An exposed strand edge bordered by helices poses a double chemical problem: a binder must offer hydrogen-bond partners to the backbone while fitting its side chains against a mixture of nonpolar and charged neighbours. The site studied here, on thioredoxin 1 from Flavobacterium, was of this kind, and the binder was a 79-residue miniprotein. All structures and effects on binding were computed, not measured, and may be mistaken.

Target sequence: MIMDNALQKIINNEIPTLVEFINSNCEPCAMIEPTLQQVKNLIGKRLSIFVVNIDDVPIVADEFSISSAPMLALFQSGDMVWKTPNVLSKQEIIEKVLNSI

Starting binder: MTKKERFLEEIEEHLEDFIDSKDRVLRYEIAPANPEIDEDEGVESLEAVEEGNTLTVYAKDKDGELLFYIRLTAEPPLN

In silico complex, binder last:
């Protein structure tokens, strides 16, 4: 499907891409988004950050086994470097991303 | 290059231009008009509309009817 393929093109990028997968019932997601903005402010153009509803991208969700929300995943060059269902702090995300790139 | 591949490249160019212009967390949204129809076969044109912090790429069939759209929204920064 073109819709899933467009997201696949975005994550197939030399610049690392951090994706927060959400759904309609993601109570913790309201806490995660401010943290992601703080991470983006610190890392800047070295990291792209997206928020995506897993129900909108079923093929991508299946491909990378994104079975629940919240799920934070790092991609580089089309490969998933890691994923975690845990709600991480700003510092934990920064360290995990920087140790990966 | 197939028709699908050409549309994907055009979509990617619009999205990448918007992504590069914003230094923010981006919300990726999709709203299918007719999801059970094979939209890959039906797309004949694309229209990209940028309004403020939102880019919408509309995919339309030969009659100009909307098949789906892809939307990027730059989330506002926290105070």
């Amino acid at each position: 499907m073109i819709m899933d393929n467009a997201l696949q093109k975005i994550i197939n990028n030399e610049i690392p891409t951090l994706v927060e997968f959400i759904n309609s019932n993601c109570e913790p997601c309201a806490m995660i988004e401010p943290t992601l903005q703080q991470v983006k402010n610190l890392i800047g153009k070295r990291l792209s950050i997206f928020v995506v509803n897993i129900d909108d991208v079923p093929i991508v969700a299946d491909e990378f086994s994104i079975s629940s929300a919240p799920m934070l995943a790092l991609f580089q060059s089309g490969d998933m470097v890691w994923k975690t269902p845990n709600v991480l702090s700003k510092q934990e995300i920064i360290e995990k991303v920087l140790n990966s790139i | 290059m197939t028709k699908k591949e050409r549309f994907l490249e055009e979509i990617e160019e619009h999205l990448e231009d918007f992504i590069d212009s914003k230094d923010r967390v981006l919300r990726y949204e999709i709203a299918p008009a007719n999801p059970e129809i094979d939209e890959d076969e039906g797309v004949e044109s694309l229209e990209a509309v940028e309004e403020g912090n939102t880019l919408t790429v509309y995919a339309k069939d030969k009659d100009g009817e909307l098949l789906f759209y892809i939307r990027l929204t730059a989330e506002p920064p926290l105070n």

In the starting model, the binder's first strand paired with the target's sheet, with Leu26 and Tyr28 making backbone hydrogen bonds to the edge formed by target Ile49 and Val51. The binder's first helix lay along the target's N-terminal helix. Each round tested two substitutions against the reference, meaning the best design up to that point.

Round 1 put valine in place of Arg27 and isoleucine in place of Glu39. The arginine, on the first strand, had formed a salt bridge with target Glu33, and the glutamate, in a loop, had rested against target Met1. The variant ranked far worse. No reliable bound arrangement emerged, so there were no contacts to show which substitution was responsible.

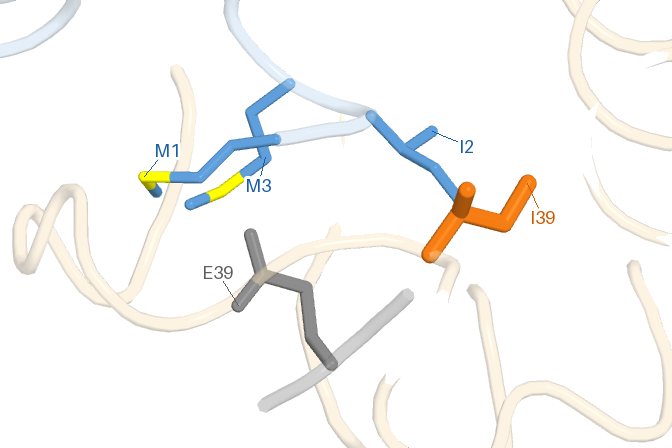
Isoleucine in place of Glu39, overlaid on the earlier pose near target Met1, Ile2 and Met3, with the old side chain gray, the new one orange and target residues blue. Only one of the repeated predictions is pictured each time, with dashes for its possible hydrogen bonds; a bond that most other predictions lack is treated as absent in the text.

Round 2 introduced glutamine in place of Pro32, which touched target Met3 from the first strand, and leucine in place of Glu75, a loop residue close to target Glu33. The pair was predicted to boost binding, and this design became the reference. Gln32 kept the methionine contact and Leu75 packed against target Glu33. Binder Ile70 also reached target Met3, and binder Pro76 gained a backbone hydrogen bond to target Gln37. Relief of repulsion between two carboxylates was a plausible cause, although neither substitution was tested alone.

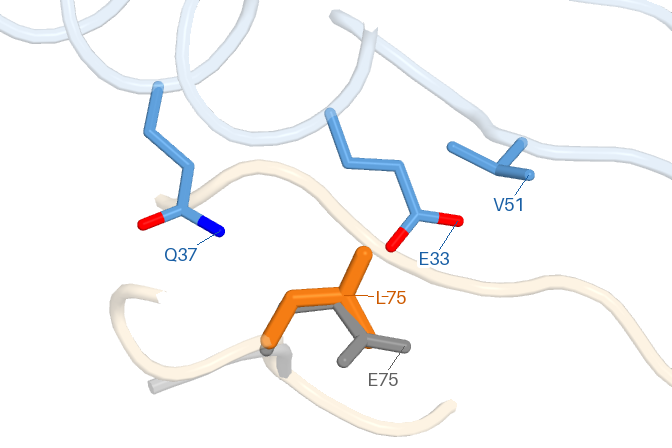
Leucine in place of Glu75, with target Glu33, Gln37 and Val51.

In round 3, methionine stood in place of Leu15, a helix residue touching target Ile10, and valine in place of Leu75, beside target Glu33. Predicted affinity was about the same, and the reference was retained. Met15 reached target Ala6 as well as Ile10, and Val75 still met the glutamate, but the hydrogen bond from binder Pro76 disappeared. Both positions seemed to accept more than one nonpolar shape.

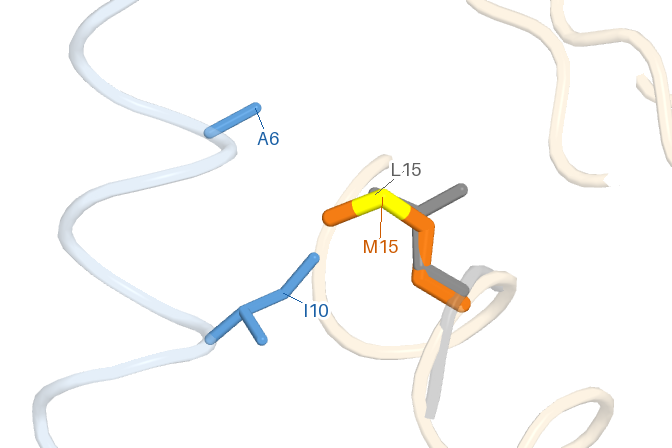
Methionine in place of Leu15, with target Ala6 and Ile10.

Round 4 altered the paired strand, with arginine in place of Leu26 and phenylalanine in place of Tyr28. The leucine had covered target Phe50; the tyrosine had nestled among target Leu7, Ile10 and Val52 while hydrogen bonding to the backbone of target Met3. These substitutions were predicted to be neutral and were not kept. Phe28 lacked the hydroxyl bond but preserved the ring contacts, Arg26 still lay on target Phe50, and the strands remained paired. Backbone pairing and packing apparently mattered more than the hydroxyl.

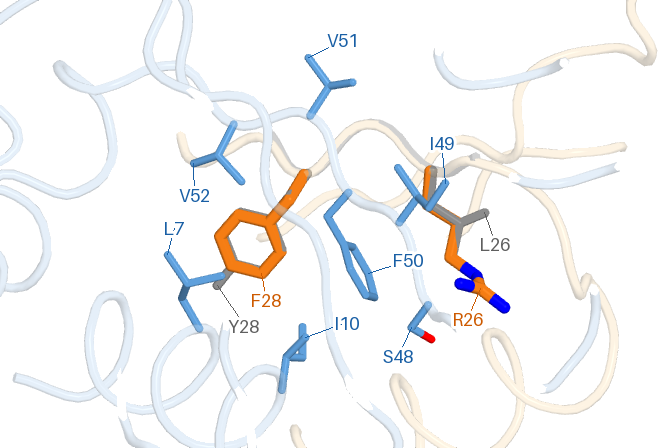
Phenylalanine in place of Tyr28 and arginine in place of Leu26, with target Leu7, Ile10 and Ser48 through Val52.

Round 5 tried leucine in place of Glu16 in the helix and valine in place of Pro77 in the terminal loop. The first had only grazed target Ile10 and Asn13, and the second target Gln37. The variant ranked level with the reference, which stayed. Neither new side chain did more than brush the target, so the added nonpolar surface probably had little to bury against.

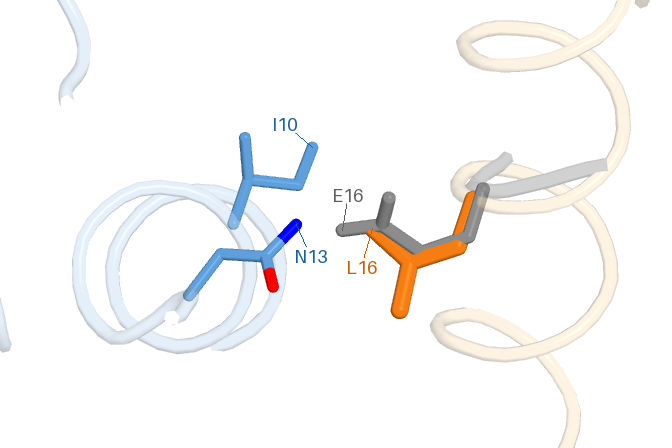
Leucine in place of Glu16, with target Ile10 and Asn13.

Round 6 put glutamate in place of both Leu8 and Asp40. In the reference, the helical leucine touched target Asn5 and Ala6, while the loop aspartate lay against target Met1 and Ile2 and bonded to the latter's backbone. The changes were predicted to be tolerated, without displacing the reference. Glu8 hydrogen bonded to target Asn5 and Glu40 added a bond to the backbone of target Met3, which lost its contact with binder Ile70. Surface hydrogen bonds compete with water, which may explain the lack of gain.

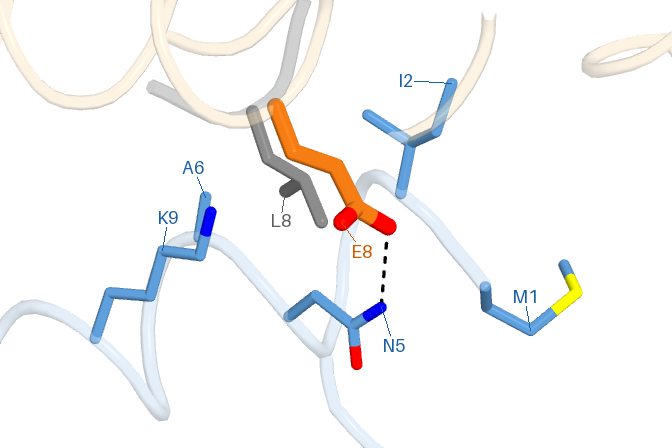
Glutamate in place of Leu8, with target Ile2, Asn5, Ala6 and Lys9.

Phenylalanine in place of Tyr28, the ring against target Leu7, Ile10 and Val52, returned in round 7. With it came phenylalanine in place of Leu72, which touched target Phe50 from the fourth strand. Predicted affinity was lower, and the pair was dropped. Phe28 remained packed, but Phe72 found no lasting contact, and binder Lys4, Ile19 and Gln32 each lost one. Since Phe28 had been tolerated in round 4, suspicion fell on the larger ring at position 72, which may have shifted the fit.

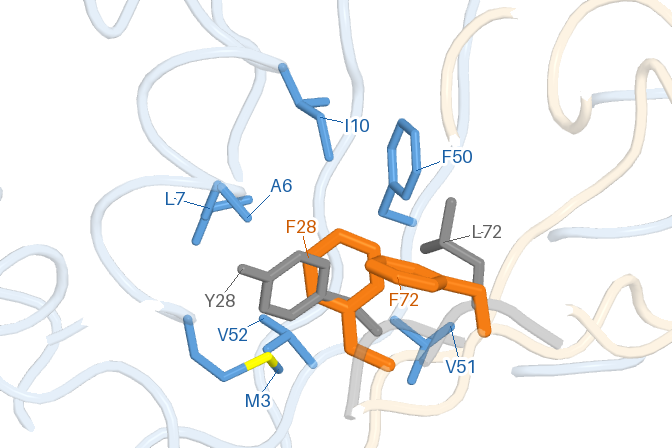
Phenylalanine in place of both Tyr28 and Leu72, with target Met3, Leu7, Ile10, Phe50 and Val52.

Round 8 combined proline in place of Leu26, whose backbone paired with target Ile49 and Val51, and glutamate in place of Asp40, next to target Met1 and Ile2. The combination was predicted to be severely damaging and was discarded. The binder could not be placed with any certainty. Glu40 had been tolerated earlier, making proline the likely cause: it has no amide hydrogen to donate to a neighbouring strand, whereas arginine at this position had preserved the pairing.

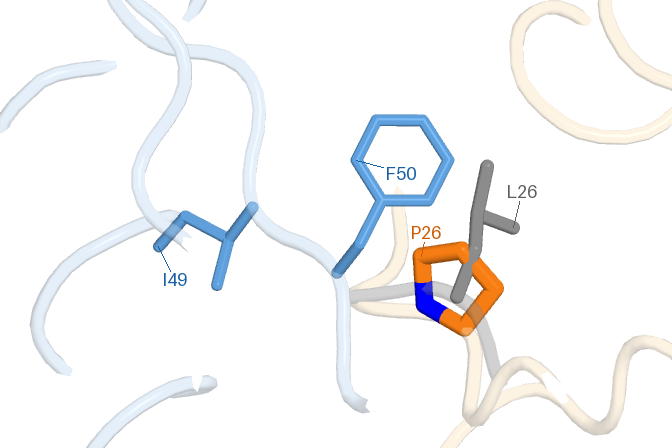
Proline in place of Leu26, with target Ile49 and Phe50.

Round 9 brought glutamate in place of Asp20, a helix residue without a consistent target partner, and tryptophan in place of Val25. The valine sat just before the first strand, against target Leu36, Gln37, Lys40 and Ile49. This design ranked worse and was set aside. Glu20 remained uninvolved, while Trp25 kept most of the valine's contacts. Binder Arg24 gained contacts, but binder Asp23 exchanged its salt bridge with target Lys40 for a backbone hydrogen bond. The bulky indole may have forced the loop into a less favorable arrangement.

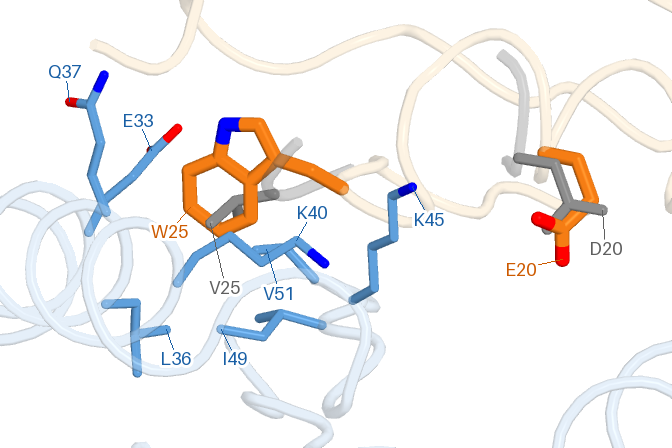
Tryptophan in place of Val25 and glutamate in place of Asp20, with target Leu36, Gln37, Lys40 and Ile49.

Round 10 repeated tryptophan in place of Val25, beside target Leu36 and Gln37, and added asparagine in place of Ile30, a first-strand residue against target Met3 and Asp56. Together they were predicted to diminish binding greatly, so the reference stood. Modelling gave no dependable complex. The drop exceeded that in round 9, suggesting an additional cost for a polar amide next to the target's methionine.

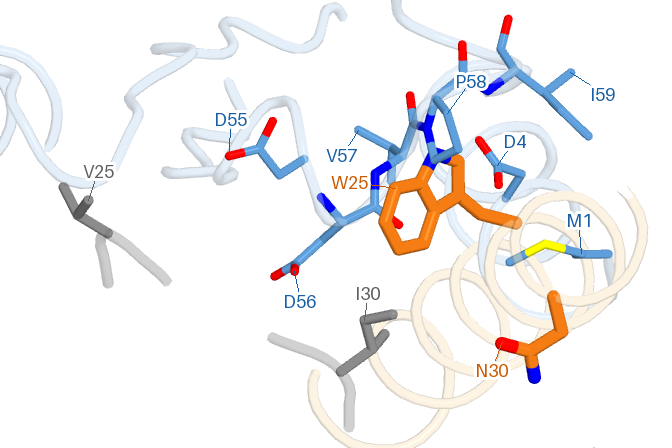
Tryptophan in place of Val25 and asparagine in place of Ile30, overlaid on the earlier pose with target Met1, Asp4, Asp56 and Val57.

Round 11 used proline in place of Ile30, again by target Met3 and Asp56, and valine in place of Leu78, which touched target Pro34 from the terminal loop. The variant ranked better and became the reference. Pro30 retained both contacts, Val78 reached target Gln37 and Gln38 as well as Pro34, and binder Tyr28 gained target Val57. A better-seated tail or a stiffer strand could have contributed. Unlike position 26, position 30 had not been part of the backbone pairing, which probably left room for proline.

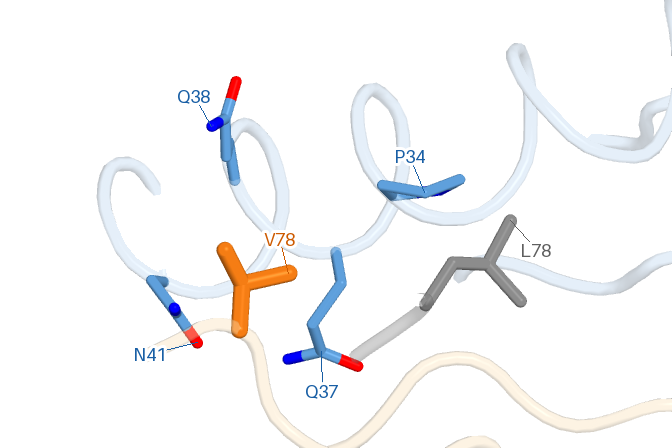
Valine in place of Leu78, with the old binder overlaid on the new pose beside target Pro34, Gln37, Gln38 and Asn41.

In round 12, tryptophan went in place of Lys22, a loop residue with no stable hold on the target, and tyrosine in place of Pro30, against target Met3 and Asp56. Predicted affinity was far lower, and neither was retained. There was no trustworthy docked structure to inspect. A tyrosine may have been too large where isoleucine and proline had fitted, but the tryptophan could not be excluded as the cause.

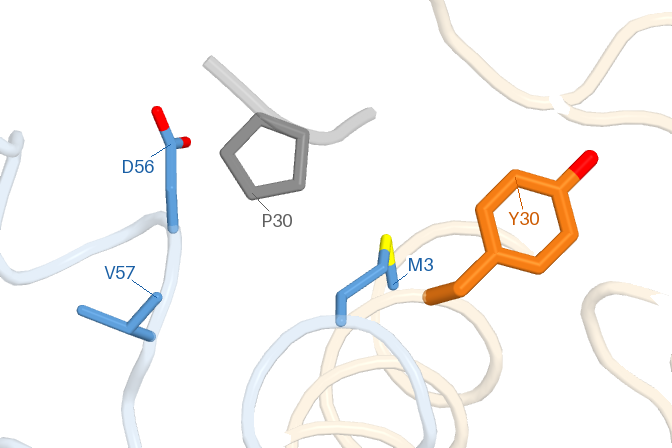
Tyrosine in place of Pro30, overlaid on the earlier pose with target Met3, Asp56 and Val57.

Round 13 tested asparagine in place of Ile19, which touched target Ile10 and Phe50 from the helix, and glutamate in place of Asp23, the loop partner of target Lys40. The net effect was predicted to be neutral, leaving the reference unchanged. Asn19 hydrogen bonded to target Ser48, and Glu23 formed its salt bridge with target Lys45 instead. The new polar contacts may have offset the lost ones.

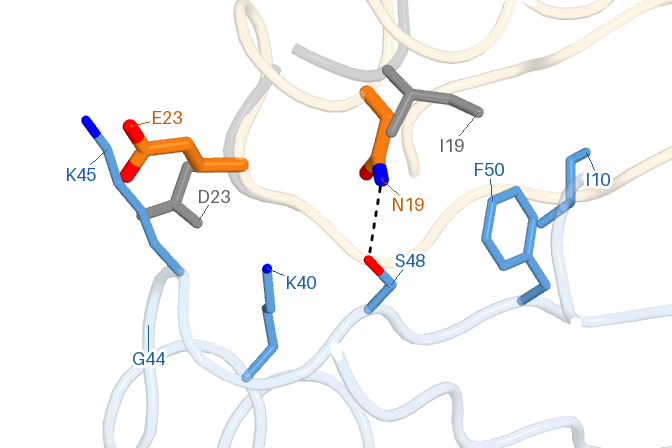
Glutamate in place of Asp23 and asparagine in place of Ile19, with target Ile10, Lys40, Lys45, Ser48 and Phe50.

Round 14 put isoleucine in place of Val25, among target Leu36, Gln37, Lys40 and Ile49, and lysine in place of Gln32, on target Met3. The design ranked about the same and was not adopted. Ile25 kept the packing but lost a backbone hydrogen bond to target Gln37, while Lys32 touched target Met1 as well as Met3. Slightly longer side chains seemed to fit without offering any advantage.

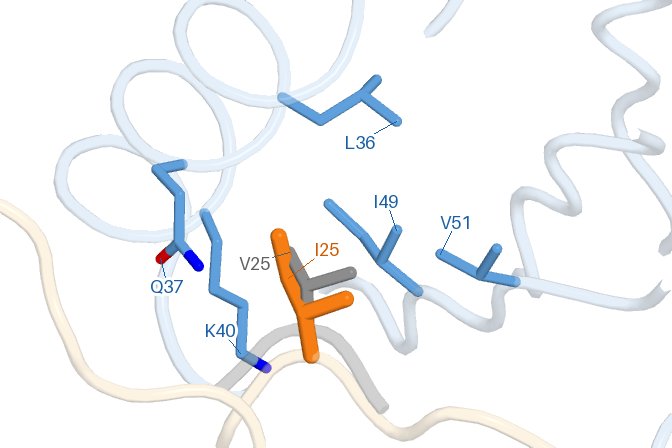
Isoleucine in place of Val25, with target Leu36, Gln37, Lys40, Ile49 and Val51.

Round 15 paired valine in place of Leu15, by then only skimming target Ala6 and Ile10, with tryptophan in place of Phe68, which covered target Ile2 and Met3 from the fourth strand. This was predicted to be deleterious, and the reference held. Val15 touched target Ile10, but Trp68 no longer reached target Met3, and binder Tyr28 lost a hydrogen bond to the backbone of target Leu7. Either change in shape could have unsettled packing along the target's N-terminal helix.

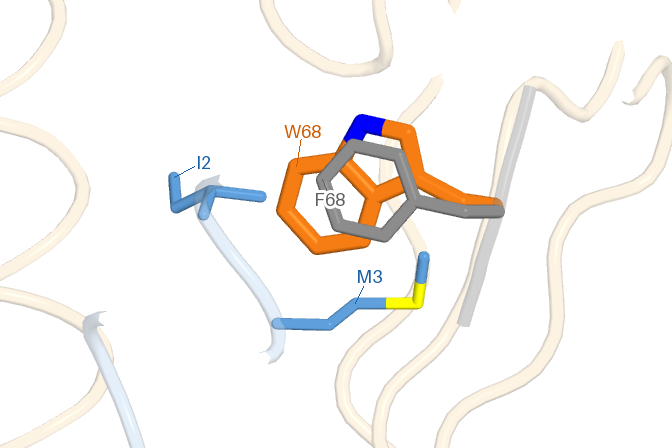
Tryptophan in place of Phe68, with target Ile2 and Met3.

Round 16 set threonine in place of Lys4, a helix residue on target Ile2, and valine in place of Arg27, the salt-bridge partner of target Glu33. Predicted affinity hardly moved, and neither was carried forward. Thr4 kept its contact, whereas Val27 merely brushed target Val51. The salt bridge thus appeared dispensable here, hinting that the result of round 1 arose from Ile39, from that particular combination, or from a less forgiving starting design.

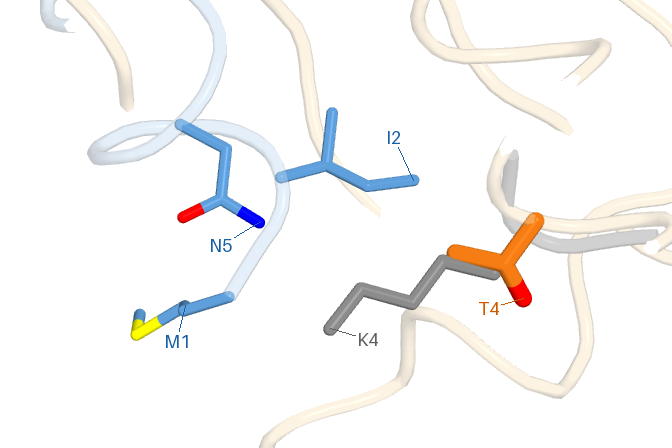
Threonine in place of Lys4, with target Met1, Ile2 and Asn5.

Round 17 introduced valine in place of Glu12, which lay against target Lys9 from the helix, and glycine in place of Val25, in contact with target Leu36, Gln37, Lys40 and Ile49. The pair was predicted to be advantageous and was kept. Val12 packed against target Ala6 and Lys9. Gly25 gave up the side-chain contacts but preserved the backbone hydrogen bond to target Gln37. Binder Arg24 and Leu75 gained target Gln37 and Val51, respectively, while binder Leu72 left target Phe50. Glycine may have let the loop settle closer, and valine may have improved helix packing; their shares could not be separated.

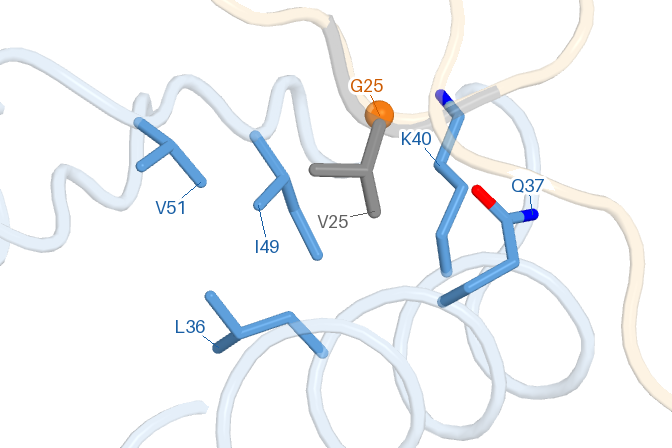
Glycine in place of Val25, with target Leu36, Gln37, Lys40, Ile49 and Val51.

That design was the best overall. It carried Val12, Gly25, Pro30, Gln32, Leu75 and Val78, ranked far better than the start, and had a confidently modelled interface.

Final binder: MTKKERFLEEIVEHLEDFIDSKDRGLRYEPAQANPEIDEDEGVESLEAVEEGNTLTVYAKDKDGELLFYIRLTALPPVN

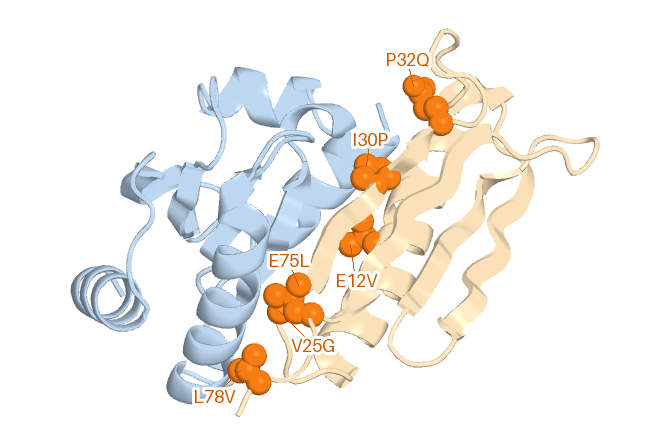
The final complex, with the target pale blue, the binder pale orange and side chains that differ from the start as orange spheres.

Taken together, the predictions favored a binder strand paired with target Ile49 and Val51 through positions 26 and 28. Position 26 called for a backbone amide hydrogen and a side chain able to lie across target Phe50, and an aromatic ring at 28 sat against target Leu7, Ile10 and Val52. Around this core, the favored designs had a compact nonpolar residue at 30 and phenylalanine at 68 beside target Met3, an uncharged aliphatic residue at 75 beside target Glu33, valines at 12 and 78 against the target's helices, and little bulk at 25. Individual salt bridges and extra surface hydrogen bonds seemed to count for less. With the caution that every substitution came in a pair, the predictions argued against proline at 26, a negative charge at 75, asparagine or tyrosine at 30, and larger aromatic side chains at 25, 68 and 72.